A phenylalanine in a loop anchors this site on the target, a DUF2187 domain-containing protein from Ligilactobacillus. The starting nanobody surrounds its ring and reaches across the neighboring strands.

Target sequence: MKALDVYYLAFKDVTCVTVPSLKFKVGQKIKDSQGDIFEIKSLSTFSGLKARKDVVNLIVQGKFEGDTVNLVEL

Starting nanobody: QVQLVESGGGLVQAGGSLRLSCAASGLTVSNYALGWFRQAPGKEREFVAAILLYGILDYADSVKGRFTISRDNSKNTQYLQMNSLKPEDTAVYYCAADRFVRTSSGRSAVYWGQGTQVTVSS

Modelled complex:
Amino acid sequence: MKALDVYYLAFKDVTCVTVPSLKFKVGQKIKDSQGDIFEIKSLSTFSGLKARKDVVNLIVQGKFEGDTVNLVEL
Amino acid sequence: QVQLVESGGGLVQAGGSLRLSCAASGLTVSNYALGWFRQAPGKEREFVAAILLYGILDYADSVKGRFTISRDNSKNTQYLQMNSLKPEDTAVYYCAADRFVRTSSGRSAVYWGQGTQVTVSS
Repeated sequence: MKALDVYYLAFKDVTCVTVPSLKFKVGQKIKDSQGDIFEIKSLSTFSGLKARKDVVNLIVQGKFEGDTVNLVEL
Repeated sequence: QVQLVESGGGLVQAGGSLRLSCAASGLTVSNYALGWFRQAPGKEREFVAAILLYGILDYADSVKGRFTISRDNSKNTQYLQMNSLKPEDTAVYYCAADRFVRTSSGRSAVYWGQGTQVTVSS
């Protein structure tokens, strides 16, 4: 699927990947545009009365390339 | 010119509280990931707390439940509230700001404060 945002943060060496899907869980693996595999270390959602409920922010360790997110099947 | 200026460090007894402040100039804190790191003598700098994209909060396991990171956009300042302090929390505390970059472009720019000493006595 296509991510809404993909941002890298150097001070923690993590990438924030925002996706319009609630099916992701901590511990699952995702694949970037280069075929590299990343483990989902944390999730968060937006909060508040007007928060989008169909969007999840995935945190992965390392630099996730591109805006294409594929869940890796076991 | 980017500056991060830390304040609020000092000597405190175990079980006590301190609030660290980090005032920013030359950048707008709402456009940055914000963080606190610490370094004890003879040890490597370690992560303490961060505010990531979209207000996502992240804490080191050793400080969860005791420390709270926050920011005040109107004052262009981030804070670290430290409660239930322990002698092992003794360190120089550094604030940081990291610019959000798309992974395919842009150069990362991490800015650091000068550090403030926190000493927790038993």

All structures and outcomes here come from computation, not measurement. Numbering is sequential along each chain, and residues belong to the nanobody unless marked as the target's.

## Design 1

What does A33→R/G35→D/Y54→F/D58→E do to the starting nanobody?

It is predicted to be harmful, and no reliable pose emerges. A33 and G35 lie by target F11, so charges there plausibly clash with the nonpolar ring. F54 also lacks the hydroxyl of Y54, a hydrogen-bond partner of target D5. The start remains the current lead.

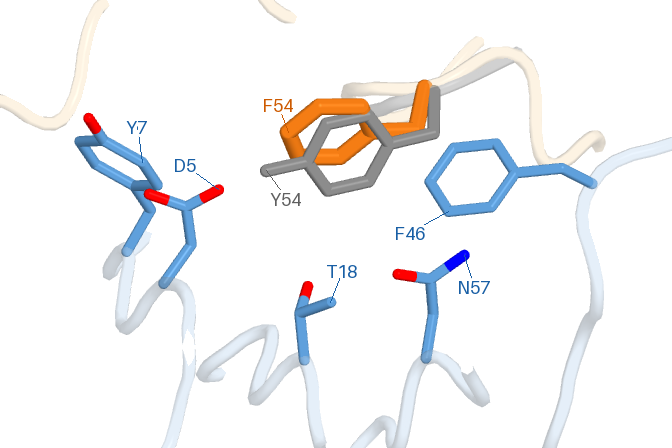
Y54→F is laid onto the earlier pose near target D5 and F46, with the old side chain gray, the new orange and target residues blue. Only one of the repeated predictions is pictured each time, with dashes for its possible hydrogen bonds; some don't hold up in repeat predictions, and the text doesn't count them.

## Design 2

How does L53→V/D98→E/T103→S fare?

It outperforms the start in silico by a wide margin and becomes the current lead. V53 still rests against target Y7 and C16, and E98 keeps the hydrogen bonds to the backbone of target A10 and F11. Position 103 leaves target K63 and F64 to pair backbones with target V6, while V101 loses its backbone bond to target Y8, and Y54 its contact with target N57. CDR3 may sit better along the strand, but no single mutation can be credited.

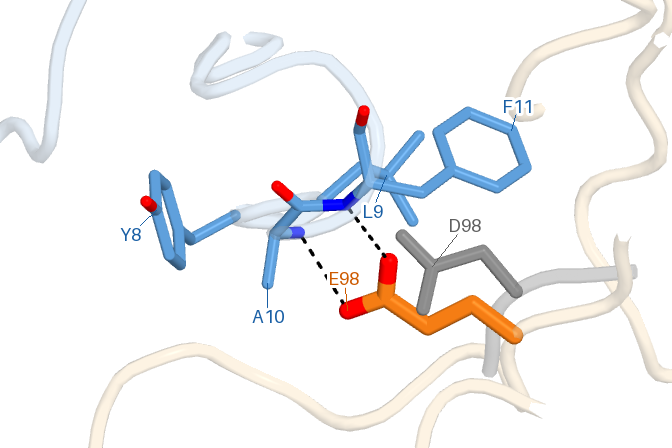
D98→E is shown beside target L9, A10 and F11.

## Design 3

What follows from F100→L alone?

This mutation is predicted to be helpful and is carried forward. Phenylalanine in this CDR3 position touches target Y7 and L9, whereas leucine touches only Y7. The smaller hydrophobic side chain may fit more easily, though the contacts do not explain the gain.

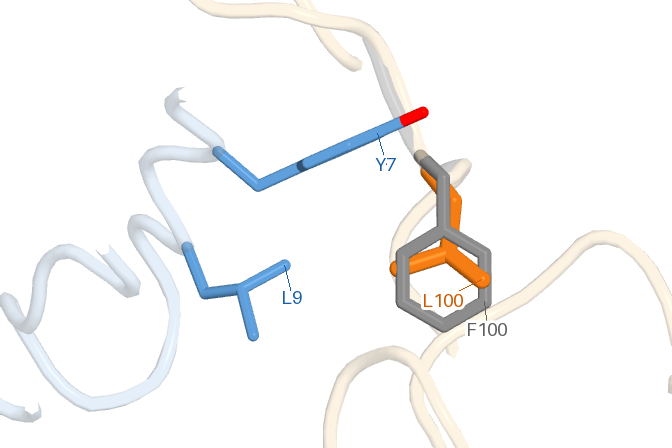
F100→L appears with target Y7 and L9.

## Design 4

How does Y32→H/D58→E/S105→E/R107→P compare?

The design is expected to be a stronger binder and becomes the current lead. In CDR2, E58 keeps the salt bridge to target K12, now also lies against it, and hydrogen-bonds to target S42. L52 replaces A50 against target F11. Glutamate's extra reach is a plausible cause, although the other mutations, which make no lasting contact, could contribute.

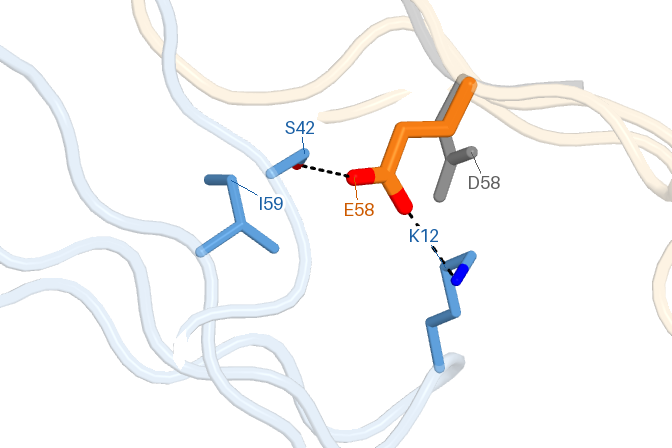
D58→E is drawn with target K12, S42 and I59.

## Design 5

Does V29→I in CDR1 matter?

It is predicted to be harmless, with no real gain, and is not kept. Neither side chain makes sustained contact with the target.

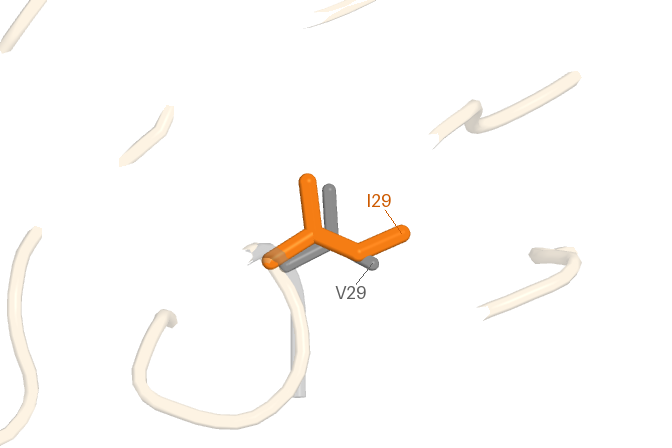
V29→I has no target residue close enough to draw.

## Design 6

And G55→D in CDR2?

It roughly matches the current lead in silico, so glycine stays. Like the glycine, the aspartate finds no steady partner on the target.

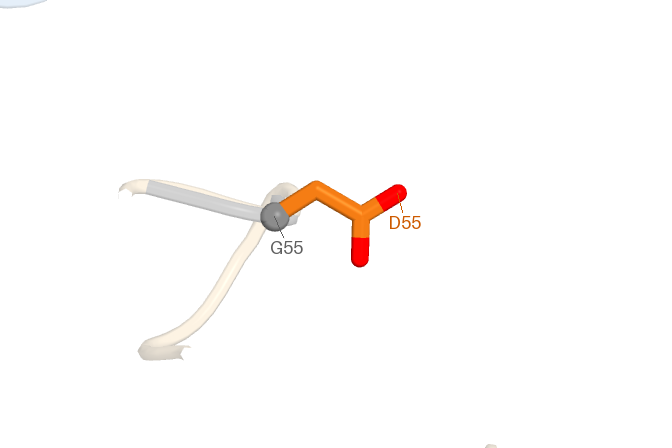
G55→D is shown with no target residue in range.

## Design 7

What comes of Y54→R/I56→T/E58→P/A97→N?

A much weaker binder is expected, with no dependable pose. In the current lead, Y54 meets target D5 and F46, I56 meets target S44 and N57, and E58 pairs with target K12. Replacing them together probably undoes much of CDR2's fit.

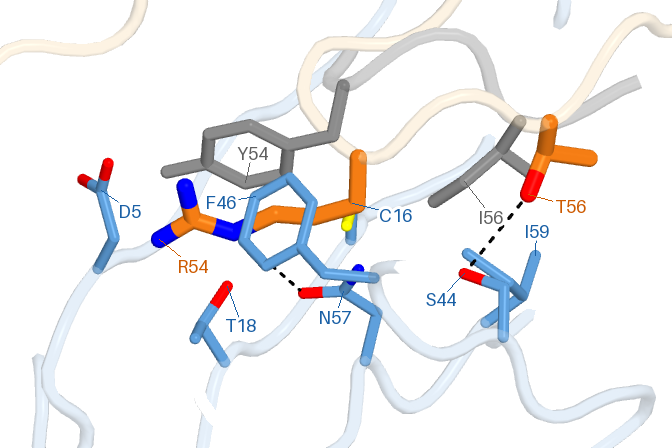
Y54→R/I56→T appears near target D5, S44, F46 and N57.

## Design 8

What is the effect of Y54→Q/E98→M/L100→A/S103→D?

The set is predicted to be very harmful, leaving the pose uncertain. Methionine cannot reproduce E98's hydrogen bonds to the target loop, and alanine offers target Y7 less surface. S103's bonds to the backbone of target V6 and Y8 may also suffer.

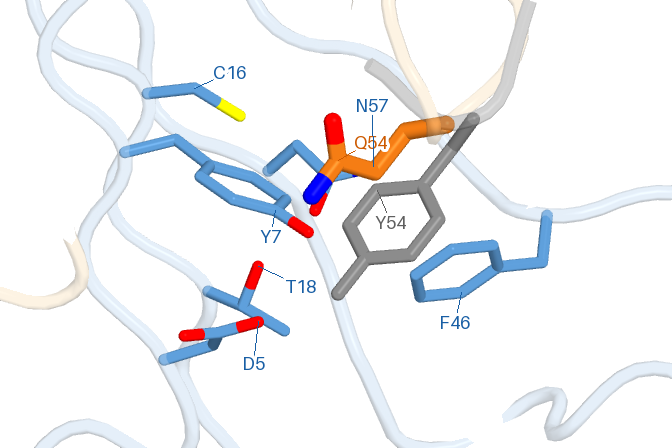
Y54→Q is shown among target D5, Y7 and F46.

## Design 9

Where does E58→L/A96→S/R102→G land?

It underperforms badly in silico and cannot be placed reliably. It removes the charges that pair E58 with target K12 and R102 with target D5, and puts a polar group by target F11. Any of these could be responsible.

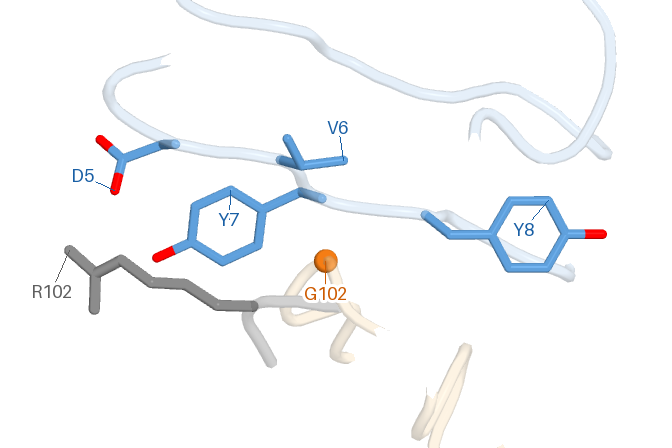
R102→G is laid onto the earlier pose beside target D5 and Y7.

## Design 10

What happens with R102→P/E105→S/P107→V/A109→Q in CDR3?

This is expected to be a weaker binder than the current lead. Proline still touches target Y7 but gives up the salt bridge to target D5, the likeliest cost. The other mutated positions hold no steady contact, and A50 returns to target F11.

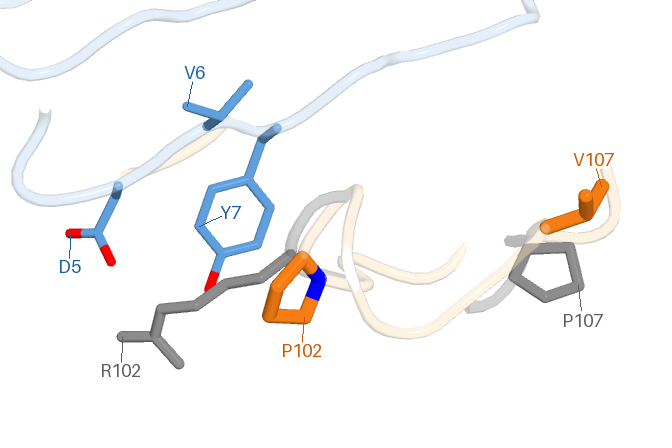
R102→P/P107→V is drawn with target D5, V6 and Y7.

## Design 11

How does L34→W/V53→Q/I56→L perform?

In silico, it greatly underperforms the current lead. W34 only grazes target F11, as leucine does, and Q53 stays on target Y7 and C16. L56, however, trades target S44 and N57 for I59. E58's salt bridge to target K12 and S103's bond to target Y8 also vanish, suggesting a wider disturbance.

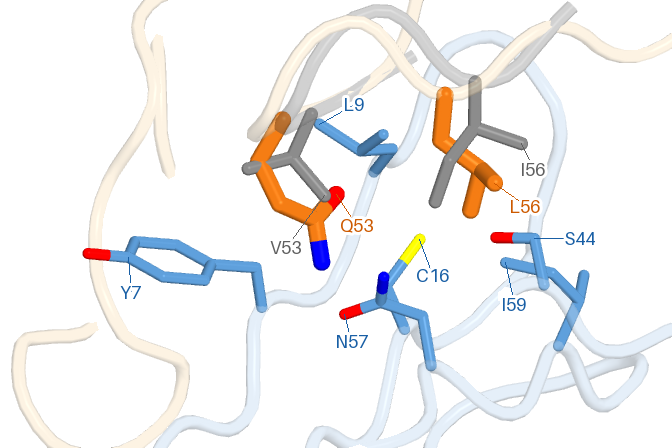
V53→Q/I56→L appears with target Y7, C16, S44, N57 and I59.

## Design 12

What about A33→N/E98→R/L100→I?

It is predicted to be very harmful, and no trustworthy pose results. E98's carboxylate can accept hydrogen bonds from the backbone of target A10 and F11, a role arginine cannot fill. Asparagine may also suit nonpolar target L9 and F11 less than alanine does.

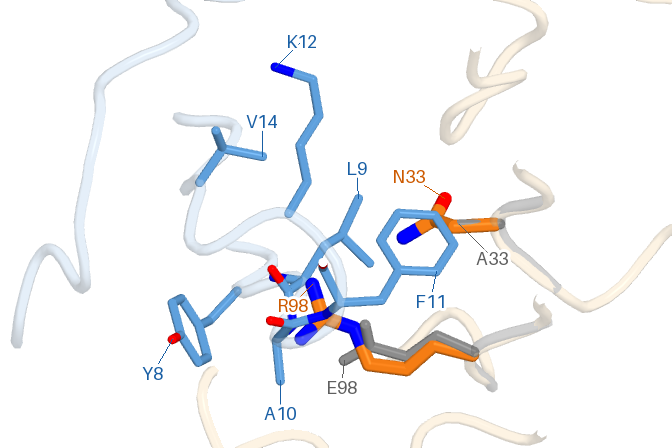
A33→N/E98→R is overlaid on the earlier pose by target L9, A10 and F11.

## Design 13

What does G35→I do by itself?

The result is expected to be a far weaker binder. Glycine scarcely reaches target F11, while isoleucine presses against it, as F47 and A50 now do. Yet A33 loses target L9 and F11, and E58 no longer lies against target K12. The added bulk seems to take up room the ring needs, so a new contact need not be a gain.

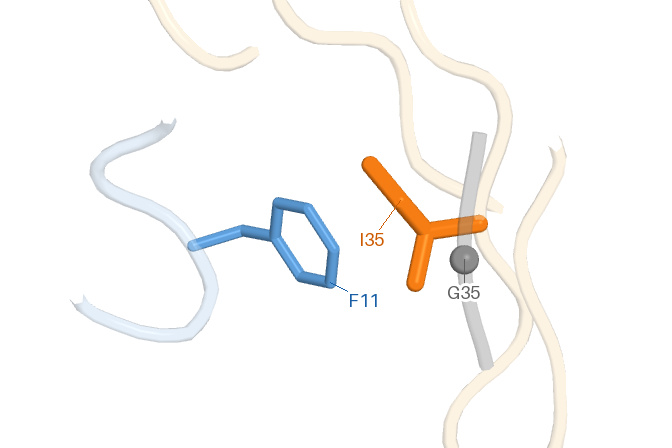
G35→I is shown next to target F11.

## Design 14

How does A33→E/V101→E/S103→Y/V110→I turn out?

It underperforms severely in silico, without a settled pose. A33 and V110 both border target F11, where charge or extra bulk may be unwelcome. Tyrosine could also crowd the place where S103 meets target V6 and Y8.

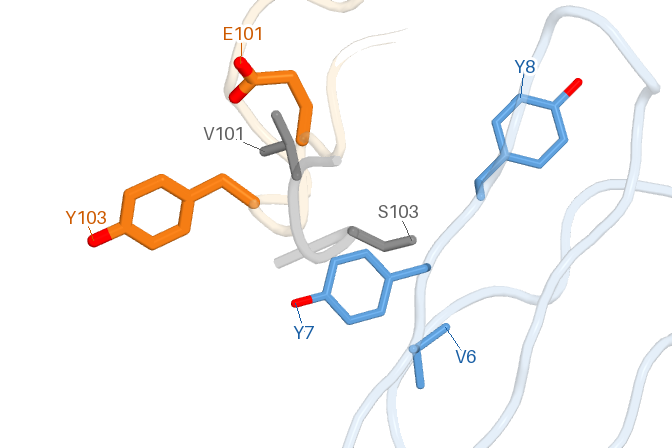
V101→E/S103→Y is laid onto the earlier pose along target V6, Y7 and Y8.

## Design 15

What changes with L52→F/E58→I/E98→K?

Much weaker binding is expected, and the pose is unclear. Isoleucine cannot form E58's salt bridge to target K12, and lysine reverses the charge facing the target loop. Phenylalanine may also overfill L52's place against target L9 and F11.

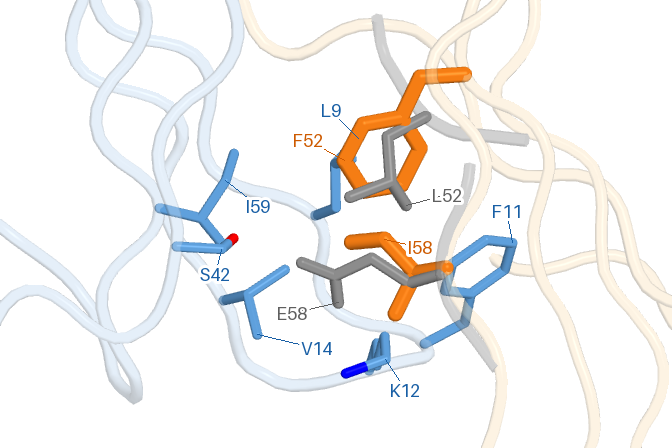
L52→F/E58→I is overlaid on the earlier pose near target L9, F11 and K12.

## Design 16

Does A33→V/L34→V/S103→E make a difference?

It is predicted to be very harmful. V33 still touches target L9 and F11, V34 remains marginal, and E103 keeps the backbone pairing with target V6. Serine's additional hydrogen bonds to the backbone of target V6 and Y8 disappear, which may explain part of the drop.

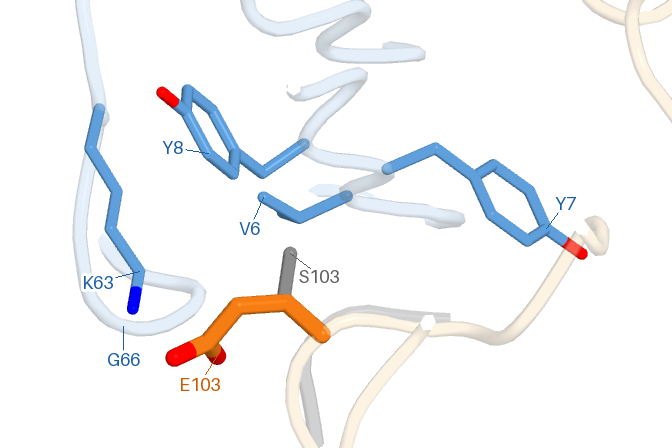
S103→E is drawn with target V6, Y8 and K63.

## Design 17

What results from G35→Q/I56→L/A96→P/S103→T?

The design heavily underperforms in silico and has no credible pose. Glutamine may crowd target F11, as isoleucine seems to at position 35, and proline could distort the backbone where A96 meets that ring. The individual effects cannot be separated.

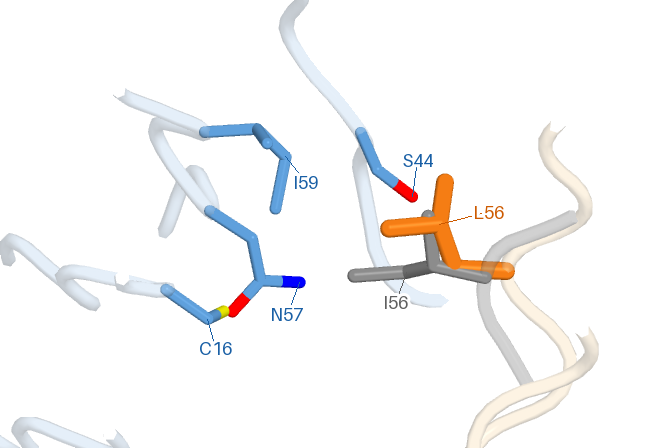
I56→L is laid onto the earlier pose near target S44, N57 and I59.

## Design 18

How does Y54→Q/I56→T/E98→M/S103→K measure up?

It is expected to be a much weaker binder, with its placement unresolved. CDR2 loses hydrophobic surface facing target F46, S44 and N57, while CDR3 loses side chains that bond to the target's backbone. Either loss could matter.

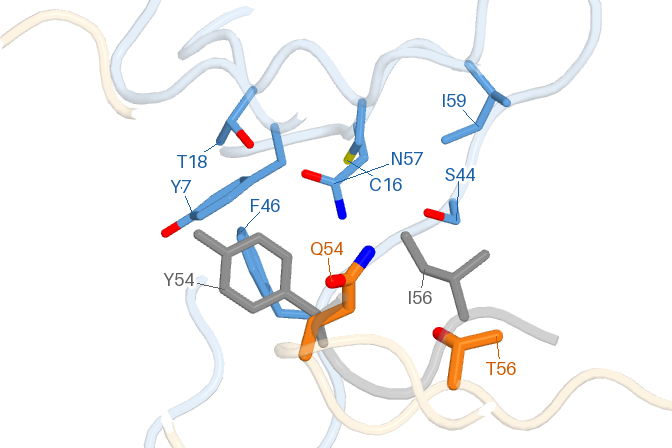
Y54→Q/I56→T appears beside target S44, F46 and N57.

## Design 19

What does L34→M/L100→N/S103→G bring?

The combination is predicted to be very harmful and yields no firm pose. L34 hardly meets the target, so the likelier causes are a polar replacement for L100 against target Y7 and the missing serine hydroxyl near target V6 and Y8.

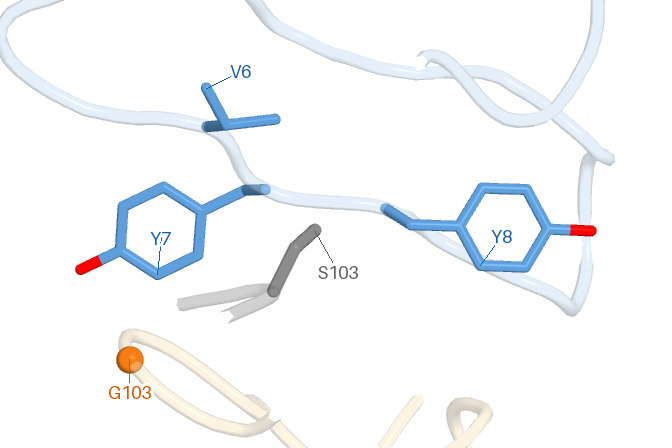
S103→G is overlaid on the earlier pose beside target V6, Y7 and Y8.

## The overall best

Which design comes out ahead?

Design 4 does, carrying Y32→H/L53→V/D58→E/D98→E/F100→L/T103→S/S105→E/R107→P. It far outperforms the start in silico, and its interface is predicted with confidence.

Final sequence: QVQLVESGGGLVQAGGSLRLSCAASGLTVSNHALGWFRQAPGKEREFVAAILVYGILEYADSVKGRFTISRDNSKNTQYLQMNSLKPEDTAVYYCAAERLVRSSEGPSAVYWGQGTQVTVSS

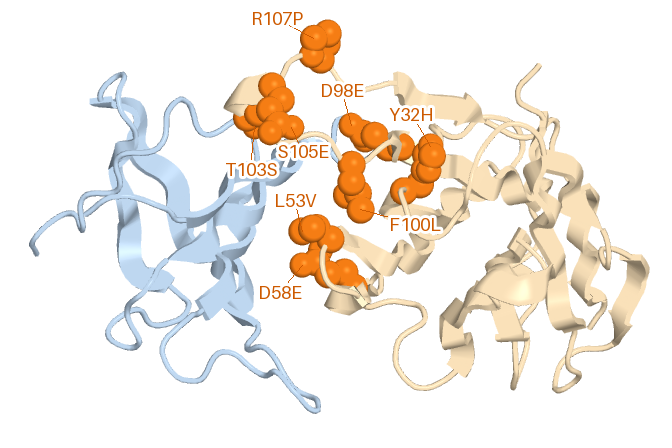
The final complex shows the target in pale blue, the binder in pale orange and side chains that differ from the start as orange spheres.

What does this target want from a binder?

The predictions favor a roomy, nonpolar pocket for target F11, lined by A33, F37, L52, A96 and V110, with glycine leaving space at position 35. Around it, they favor glutamate at 98 to bond with the target loop's backbone, glutamate at 58 to reach target K12 and S42, arginine at 102 for target D5, and a small serine at 103 along the backbone of target V6 and Y8.

Leucine is preferred to phenylalanine at 100 against target Y7, while hydrophobic V53 and I56 and aromatic Y54 cover the nearby strands. The predictions disfavor added bulk or charge deep in the pocket, and the loss of the surrounding salt bridges and hydrogen bonds. Among these positions, only 35 and 100 are tested alone, so the other preferences remain inferences.